Reshaping a minibinder for a MIP18 family-like protein

Our starting design is a 67-residue, three-helix minibinder set against a MIP18 family-like domain-containing protein from Actinomycetes. All structures and binding effects here are computed estimates, untested at the bench.

Target: MNRGWSLPVDLAPDVERHLDQIVDPCSTASVLSMSILAMGLIRDVTSSDDGVLTVHLRLTSPSCMMVGYIAREATQRLRTLPGVTDVVVAPDEGLDWDPSMMDAAVAEERNKRLRLLDLSNVIA

Starting binder: PKELRKQFQKLVDEMKQFAMDFQNKPDDDSPEDSKEFLKRFQKMMQRLKKLAILLGINPDMLWYLFH

Co-folded model of the target and the binder:
């Protein structure tokens, strides 16, 4: 289990791959577009005995406006997996996220690009 | 500078309304709707980033407006 998620071993890599394809629309304000997985927005994914996946989101704030987008993308992508009968997206209260929860390799690449852009960015 | 701040706030309000409209839209299982939302929201975010830089606002803080 790459992320410590409580999923069958043969399902977990496909779930991770699909979630990593969902771009956070707000990350384009940053120098690097990031997936919802890379941003640390996925707290856990669990499955029921009858094949219902529950995607537990860790929101960056209580006022997140992207939950609807994330839910649609996750549902559309994950319902294609074998054995999955339904997908439920369950956001948290938006109080637990901090920048250290971003994927370390992606966070390093983002910081590298921020350093390079400082040479061309003018702050008024 | 006062005019630039008004443009920034107007765009923020438009982006919030666009996101709320999408969130309230009935899900018809069409993947085109979410892909179009992403494309349009990203375009608006790039415009907002340009205004933020001109106003001296850290662009990395912009996502908190919508998250």
């Amino acid at each position: 289990m790459n992320r410590g998620w409580s999923l069958p071993v043969d399902l977990a890599p496909d779930v991770e791959r699909h979630l990593d394809q969902i771009v956070d629309p707000c990350s384009t304000a940053s120098v690097l577009s990031m997936s919802i997985l890379a941003m640390g927005l996925i707290r856990d994914v669990t499955s029921s005995d009858d094949g219902v996946l529950t995607v537990h989101l860790r929101l960056t704030s209580p006022s997140c406006m992207m939950v609807g987008y994330i839910a649609r993308e996750a549902t559309q992508r994950l319902r294609t997996l074998p054995g999955v009968t339904d997908v439920v997206v369950a956001p948290d209260e938006g109080l637990d996220w901090d920048p250290s929860m971003m994927d370390a390799a992606v966070a390093e690449e983002r910081n590298k690009r921020l350093r390079l852009l400082d040479l061309s960015n003018v702050i008024a | 500078p006062k005019e630039l701040r008004k443009q920034f706030q107007k765009l923020v309000d438009e982006m919030k309304q666009f996101a709320m409209d999408f969130q309230n839209k009935p899900d018809d299982d069409s993947p085109e709707d979410s892909k179009e939302f992403l494309k349009r929201f990203q375009k608006m975010m790039q415009r907002l980033k340009k205004l933020a830089i001109l106003l001296g606002i850290n662009p990395d803080m912009l996502w908190y407006l919508f998250h």

The binder's first helix lies along the target's M65, G68, Y69 and R72. Its second runs from the target's E73 past P25 to A29, and its third reaches C26, M39 and W97. Each mutant is built on the current lead, initially this design, and compared with it.

Q: Would A19->V/F37->M/I53->M count as affinity-maturing in the model?

A: No, predicted affinity erodes. In the first helix, V19 leans more fully on the target's M65 and M66. In the second, F37 rests on the target's P25, M66 and Y69, whereas methionine keeps only Y69, and position 53 has no steady contact. The missing ring may matter, though three substitutions share the result.

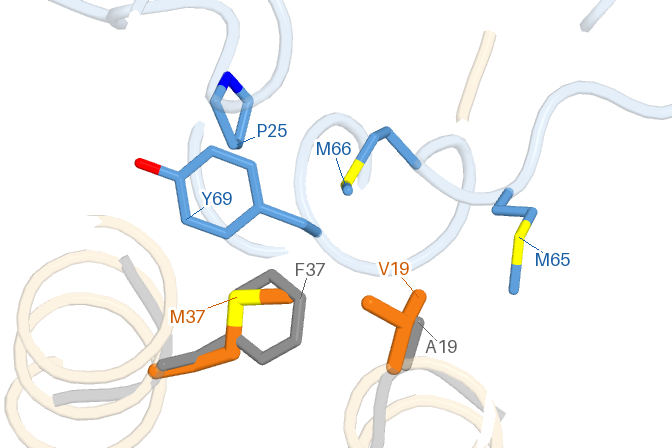
F37->M and A19->V near target P25, M65, M66 and Y69, with old side chains gray, new ones orange and target residues blue. These views use one predicted model apiece and draw its polar contacts as dashes; the discussion ignores those that don't recur across predictions.

Q: A colleague asks about F37->L/M45->F/Y64->V. Is predicted binding poorer, comparable or stronger?

A: Far poorer, and the model cannot place the binder reliably. In the lead, F37 covers a hydrophobic patch, M45 fits against target C26, T28 and A29, and Y64 grazes target W97. Shrinking 37 while enlarging 45 could spoil the second helix's fit.

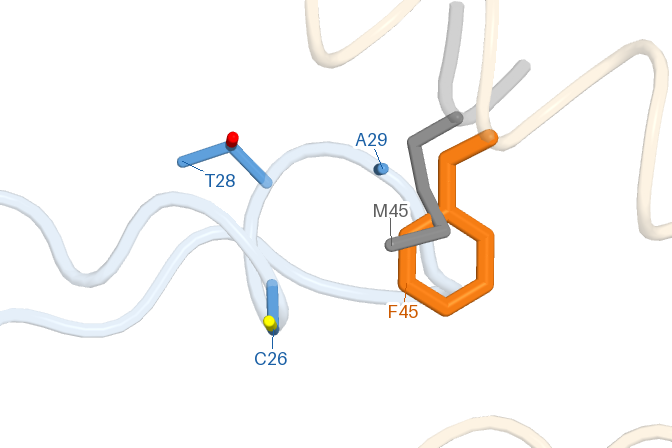
M45->F with target C26, T28 and A29.

Q: Could S34->N give a tighter predicted hold?

A: No, the modelled hold stays similar. This second-helix serine hydrogen-bonds to target E73 and touches Y69. Asparagine keeps E73 and adds a bond to target Q76, but the Y69 contact and the bond from binder S30 to Q76 disappear, suggesting an even trade.

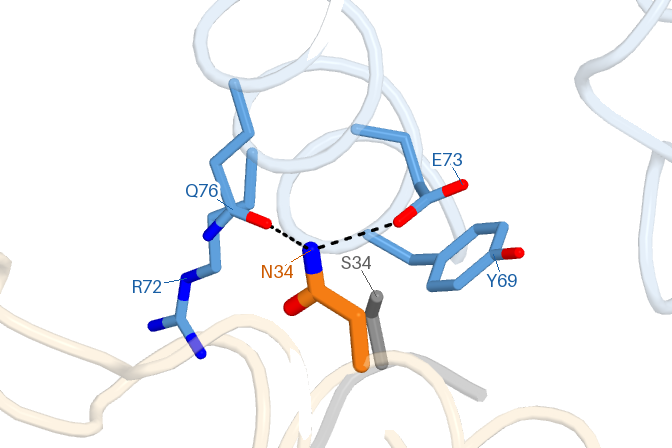
S34->N with target Y69, R72, E73 and Q76.

Q: After Q23->N/S34->N, is the binder expected to bind more or less avidly?

A: More avidly, the model suggests, and this becomes the current lead. N34 again bonds to target E73 and Q76. In the first helix, Q23 hydrogen-bonds to the target backbone at G68, while the shorter N23 engages both M65 and G68. Since S34->N alone is neutral, the gain probably comes from N23, perhaps with help from N34.

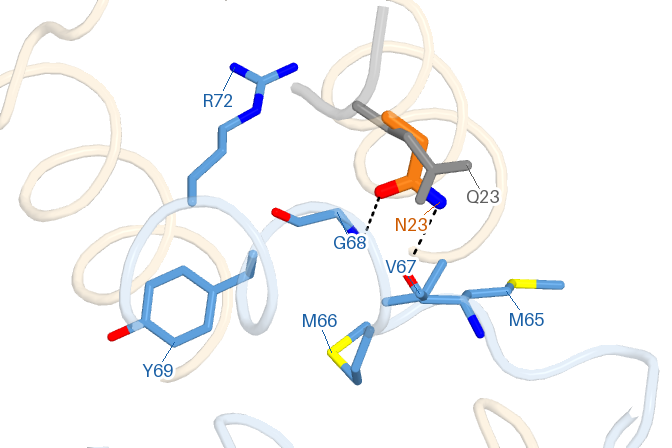
Q23->N with target M65, G68 and their neighbors.

Q: Can you tell me whether W63->M improves predicted affinity?

A: No, predicted affinity is steady, so W63 stays. This third-helix tryptophan touches target C26, M39, T60 and W97. Methionine keeps C26 and finds target S27, M34 and M102, while binder Y64 picks up W97. A flexible hydrophobic chain apparently suffices.

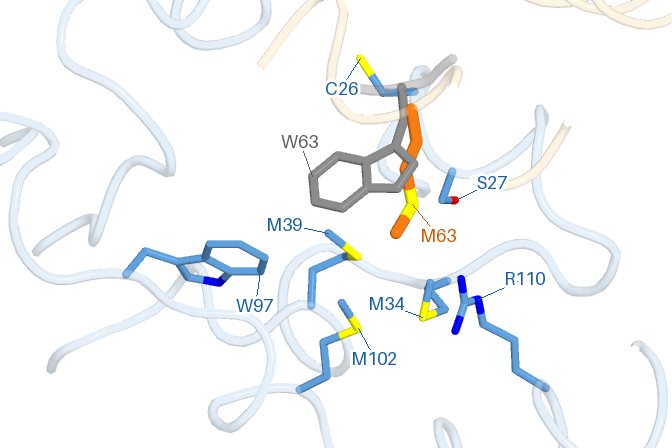
W63->M with target residues including C26, M39, W97 and M102.

Q: Would N34->M/F41->E/F66->Y be considered affinity-maturing by prediction?

A: No, computed affinity falls sharply, with no dependable bound structure. Methionine cannot replace N34's hydrogen bonds, and F66, which touches target C26, acquires a hydroxyl. Glutamate puts a charge where F41 meets the target's largely nonpolar P25, C26 and M66. Any of these could contribute.

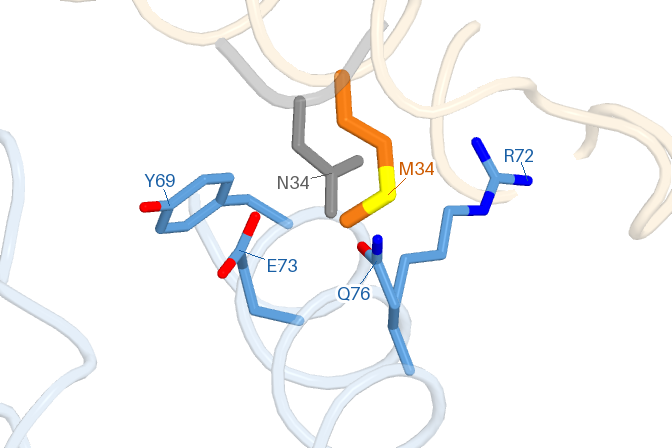
N34->M with target Y69, R72, E73 and Q76.

Q: My colleague wonders how N23->L/L62->Y compares with the current lead. What is the prediction?

A: It is predicted to bind far more poorly. Leucine has no amide for the target backbone at M65 and G68, and only brushes G68 and R72. In the third helix, tyrosine touches target A29 just as L62 does. The lost hydrogen bonds are a likely cause, though the bulkier Y62 is not cleared.

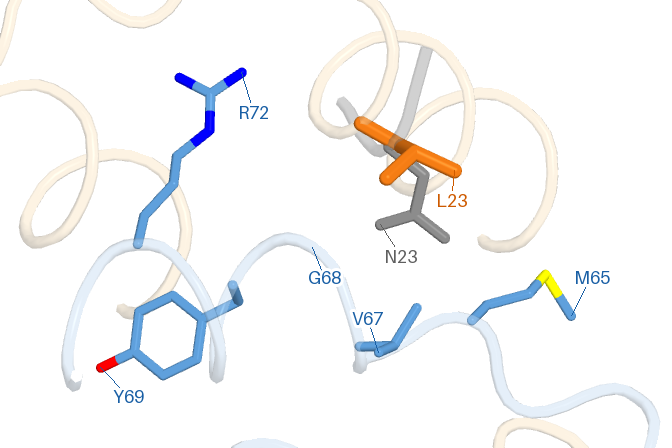
N23->L with target M65, G68 and R72.

Q: Could A19->F/L38->I tighten the modelled hold?

A: No, the predicted hold is looser. F19 makes fuller contact with target M65 and M66, and I38 keeps leucine's partners, target P25 and Y69. However, binder F37, Q42 and M45 lose contact with target M66, T28 and C26, respectively. Added bulk or altered branching may nudge the second helix.

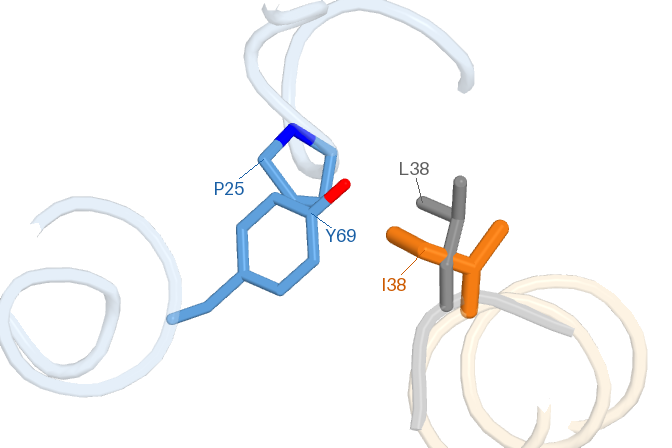
L38->I with target P25 and Y69.

Q: After D60->E, is predicted binding more or less avid?

A: More avid in the model, making this the current lead. In the third helix, D60 forms a salt bridge with target R110, hydrogen-bonds to S30 and touches L114. Glutamate keeps all that, and its extra methylene seems to bring target V31 within reach for packing and a backbone hydrogen bond. Binder Q42, M45 and Q46 also gain contacts with target T28.

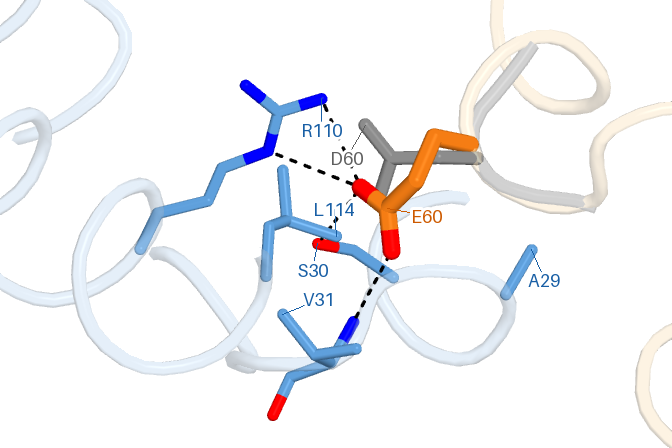
D60->E with target S30, V31, R110 and L114.

Q: Does L4->I/A19->V/K25->S improve computed affinity?

A: No, computed affinity holds steady and the lead stands. Position 4 has no steady contact, and V19 rests on target M65 and M66. In the loop after the first helix, S25 adds a side-chain hydrogen bond to target R72 alongside the backbone one. Losses elsewhere, including binder N23's bond to target G68, may offset this.

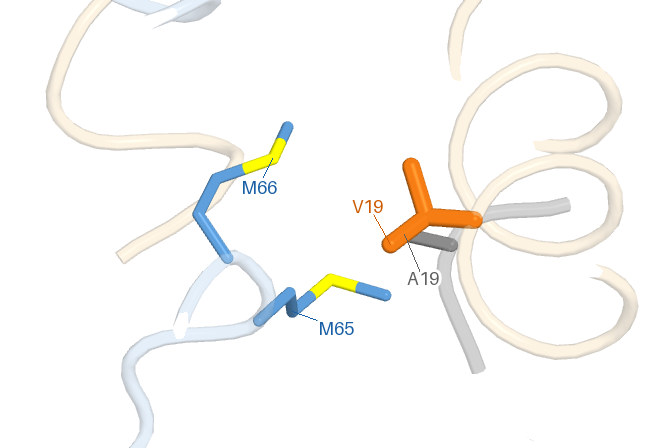
A19->V with target M65 and M66.

Q: Would K50->E count as affinity-maturing in the model?

A: No, predicted affinity stays flat. Neither lysine nor glutamate at this second-helix position makes steady target contact, which probably explains why reversing the charge matters so little.

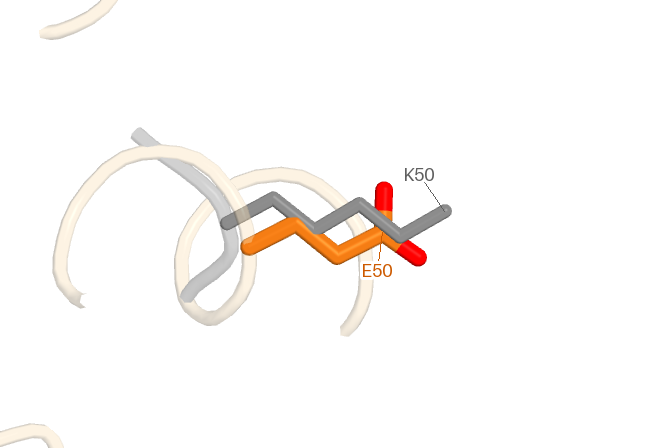
K50->E, with no target residue close enough to draw.

Q: A colleague asks about F66->Y. Is predicted binding poorer, comparable or stronger?

A: Poorer, by prediction. Tyrosine preserves this third-helix residue's backbone hydrogen bond with target M65 but loses the ring's contact with target C26, as does binder M45. The only chemical difference is a hydroxyl, which this nonpolar spot seems to accommodate badly.

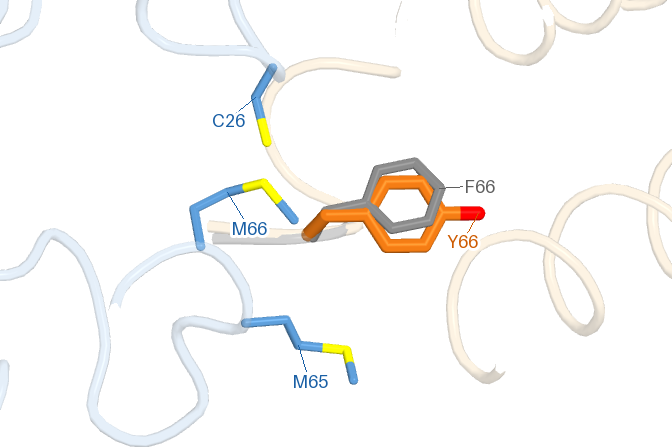
F66->Y with target C26, M65 and M66.

Q: Could Q42->N/H67->Y give a tighter predicted hold?

A: No, the modelled hold is far looser. Shortening Q42 in the second helix costs its hydrogen bond to target T28. The terminal H67 bonds to target D24 and T60 and nestles against C26, C64 and M66. Tyrosine keeps some packing but neither side-chain bond. Both substitutions remove polar links, so either could be responsible.

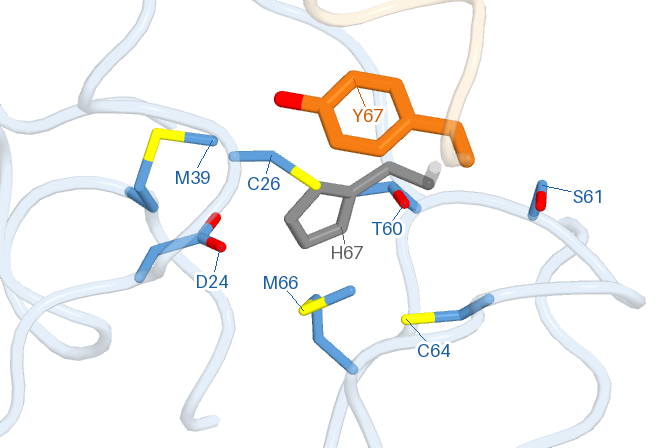
H67->Y with target residues including D24, C26, T60 and C64.

Q: After K10->Q/K25->S/L54->Q, is the binder expected to bind more or less avidly?

A: Neither; predicted binding looks unchanged. Positions 10 and 54 make no steady target contact. S25 bonds to target R72 through its side chain, replacing the backbone bond that K25 makes, a seemingly even exchange.

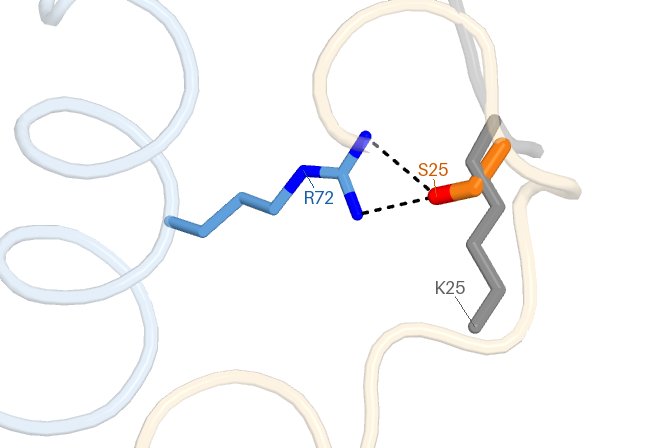
K25->S with target R72.

Q: Can you tell me whether P1->S/Q9->D/K25->S improves predicted affinity?

A: Yes, predicted affinity improves, and all three enter the current lead. S25 holds target R72 through both backbone and side chain, while positions 1 and 9 have no steady contact. Removing a lysine beside an arginine sounds helpful, but two earlier mutants with K25->S are neutral, so the contacts do not fully explain this gain.

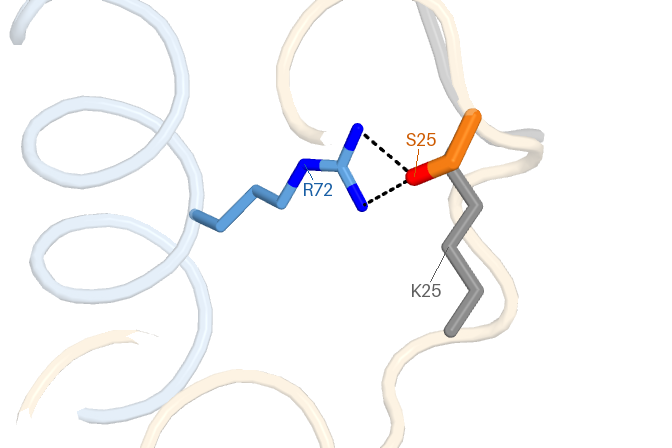
K25->S beside target R72.

Q: Would D13->A/A19->V/Y64->P be considered affinity-maturing by prediction?

A: No, modelled affinity stays flat. Position 13 has no steady contact, and proline at 64 gives up only a glancing touch on target P99. V19 again settles on target M65 and M66, and again binder N23 loses target G68 and binder M45 loses target C26, hinting at a trade-off.

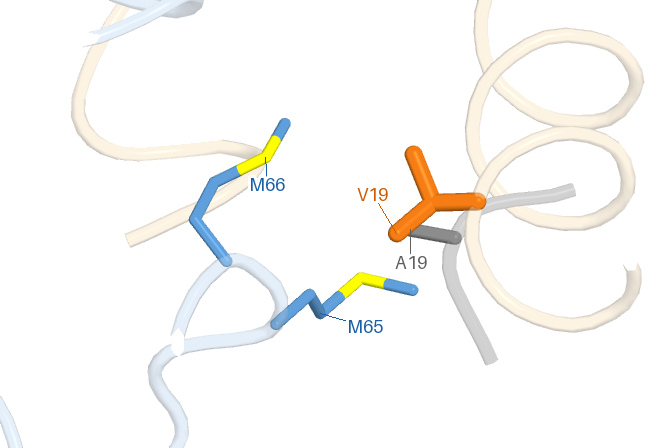
A19->V beside target M65 and M66.

Q: My colleague wonders how K16->V/D29->P/F66->E compares with the current lead. What is the prediction?

A: It is expected to bind far more poorly. V16 hardly reaches target M65, against which the lysine lies. In the loop, P29 contacts target R72 and Q76 but forfeits the salt bridge to R79, and binder S25 and D27 let go of R72. E66 loses both target C26 and M65. The damage is too widespread to assign to one substitution.

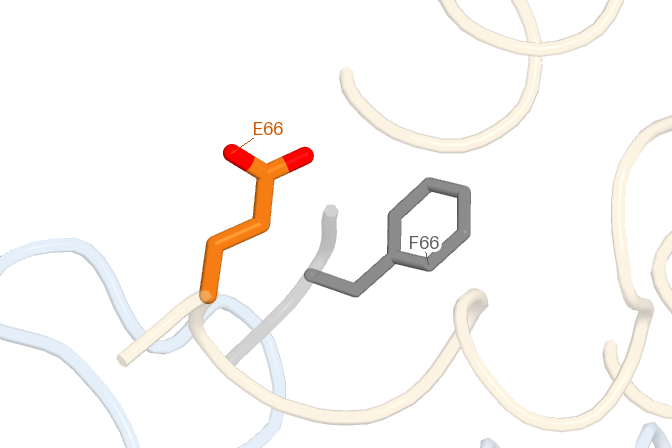
F66->E, with the old binder laid onto the new pose and no target residue close enough to draw.

The best design overall carries P1->S/Q9->D/Q23->N/K25->S/S34->N/D60->E. It is predicted to bind far better than the starting design, with a confidently modelled interface.

Final binder: SKELRKQFDKLVDEMKQFAMDFNNSPDDDSPEDNKEFLKRFQKMMQRLKKLAILLGINPEMLWYLFH

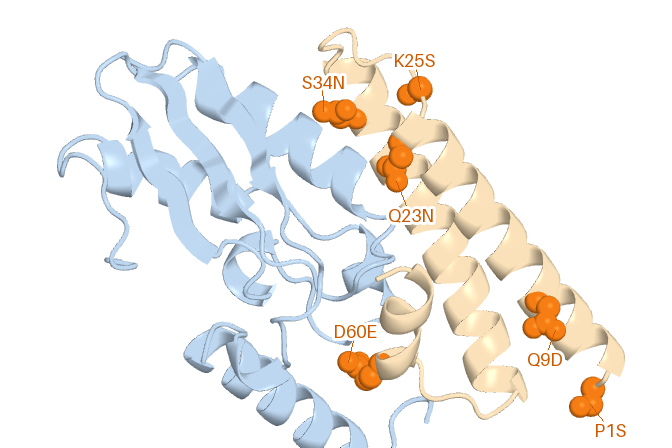
The final complex, with the target pale blue, the binder pale orange and side chains that differ from the start as orange spheres.

For this target, the predictions favor a hydrophobic center edged with polar side chains of the right length. Binder F37, L38, F41, M45 and F66 cover the target's P25, C26, M66 and Y69. Phenylalanine is preferred to tyrosine at 66, while 63 accepts tryptophan or methionine.

Around that center, the models favor asparagine at 23 for the target backbone at M65 and G68, and glutamate at 60 for target S30, V31 and R110. They also support keeping H67 for target D24 and T60, Q42 for target T28 and D29 for target R79, although these are changed only in combinations. Serine or asparagine at 34 suits target E73, and serine at 25 pairs with target R72 without a clear benefit of its own.

The predictions argue against putting charge or a hydroxyl on the central phenylalanines, or trading the polar anchors for hydrophobic residues. Extra bulk at 19 adds contact, but no mutant carrying it improves predicted binding.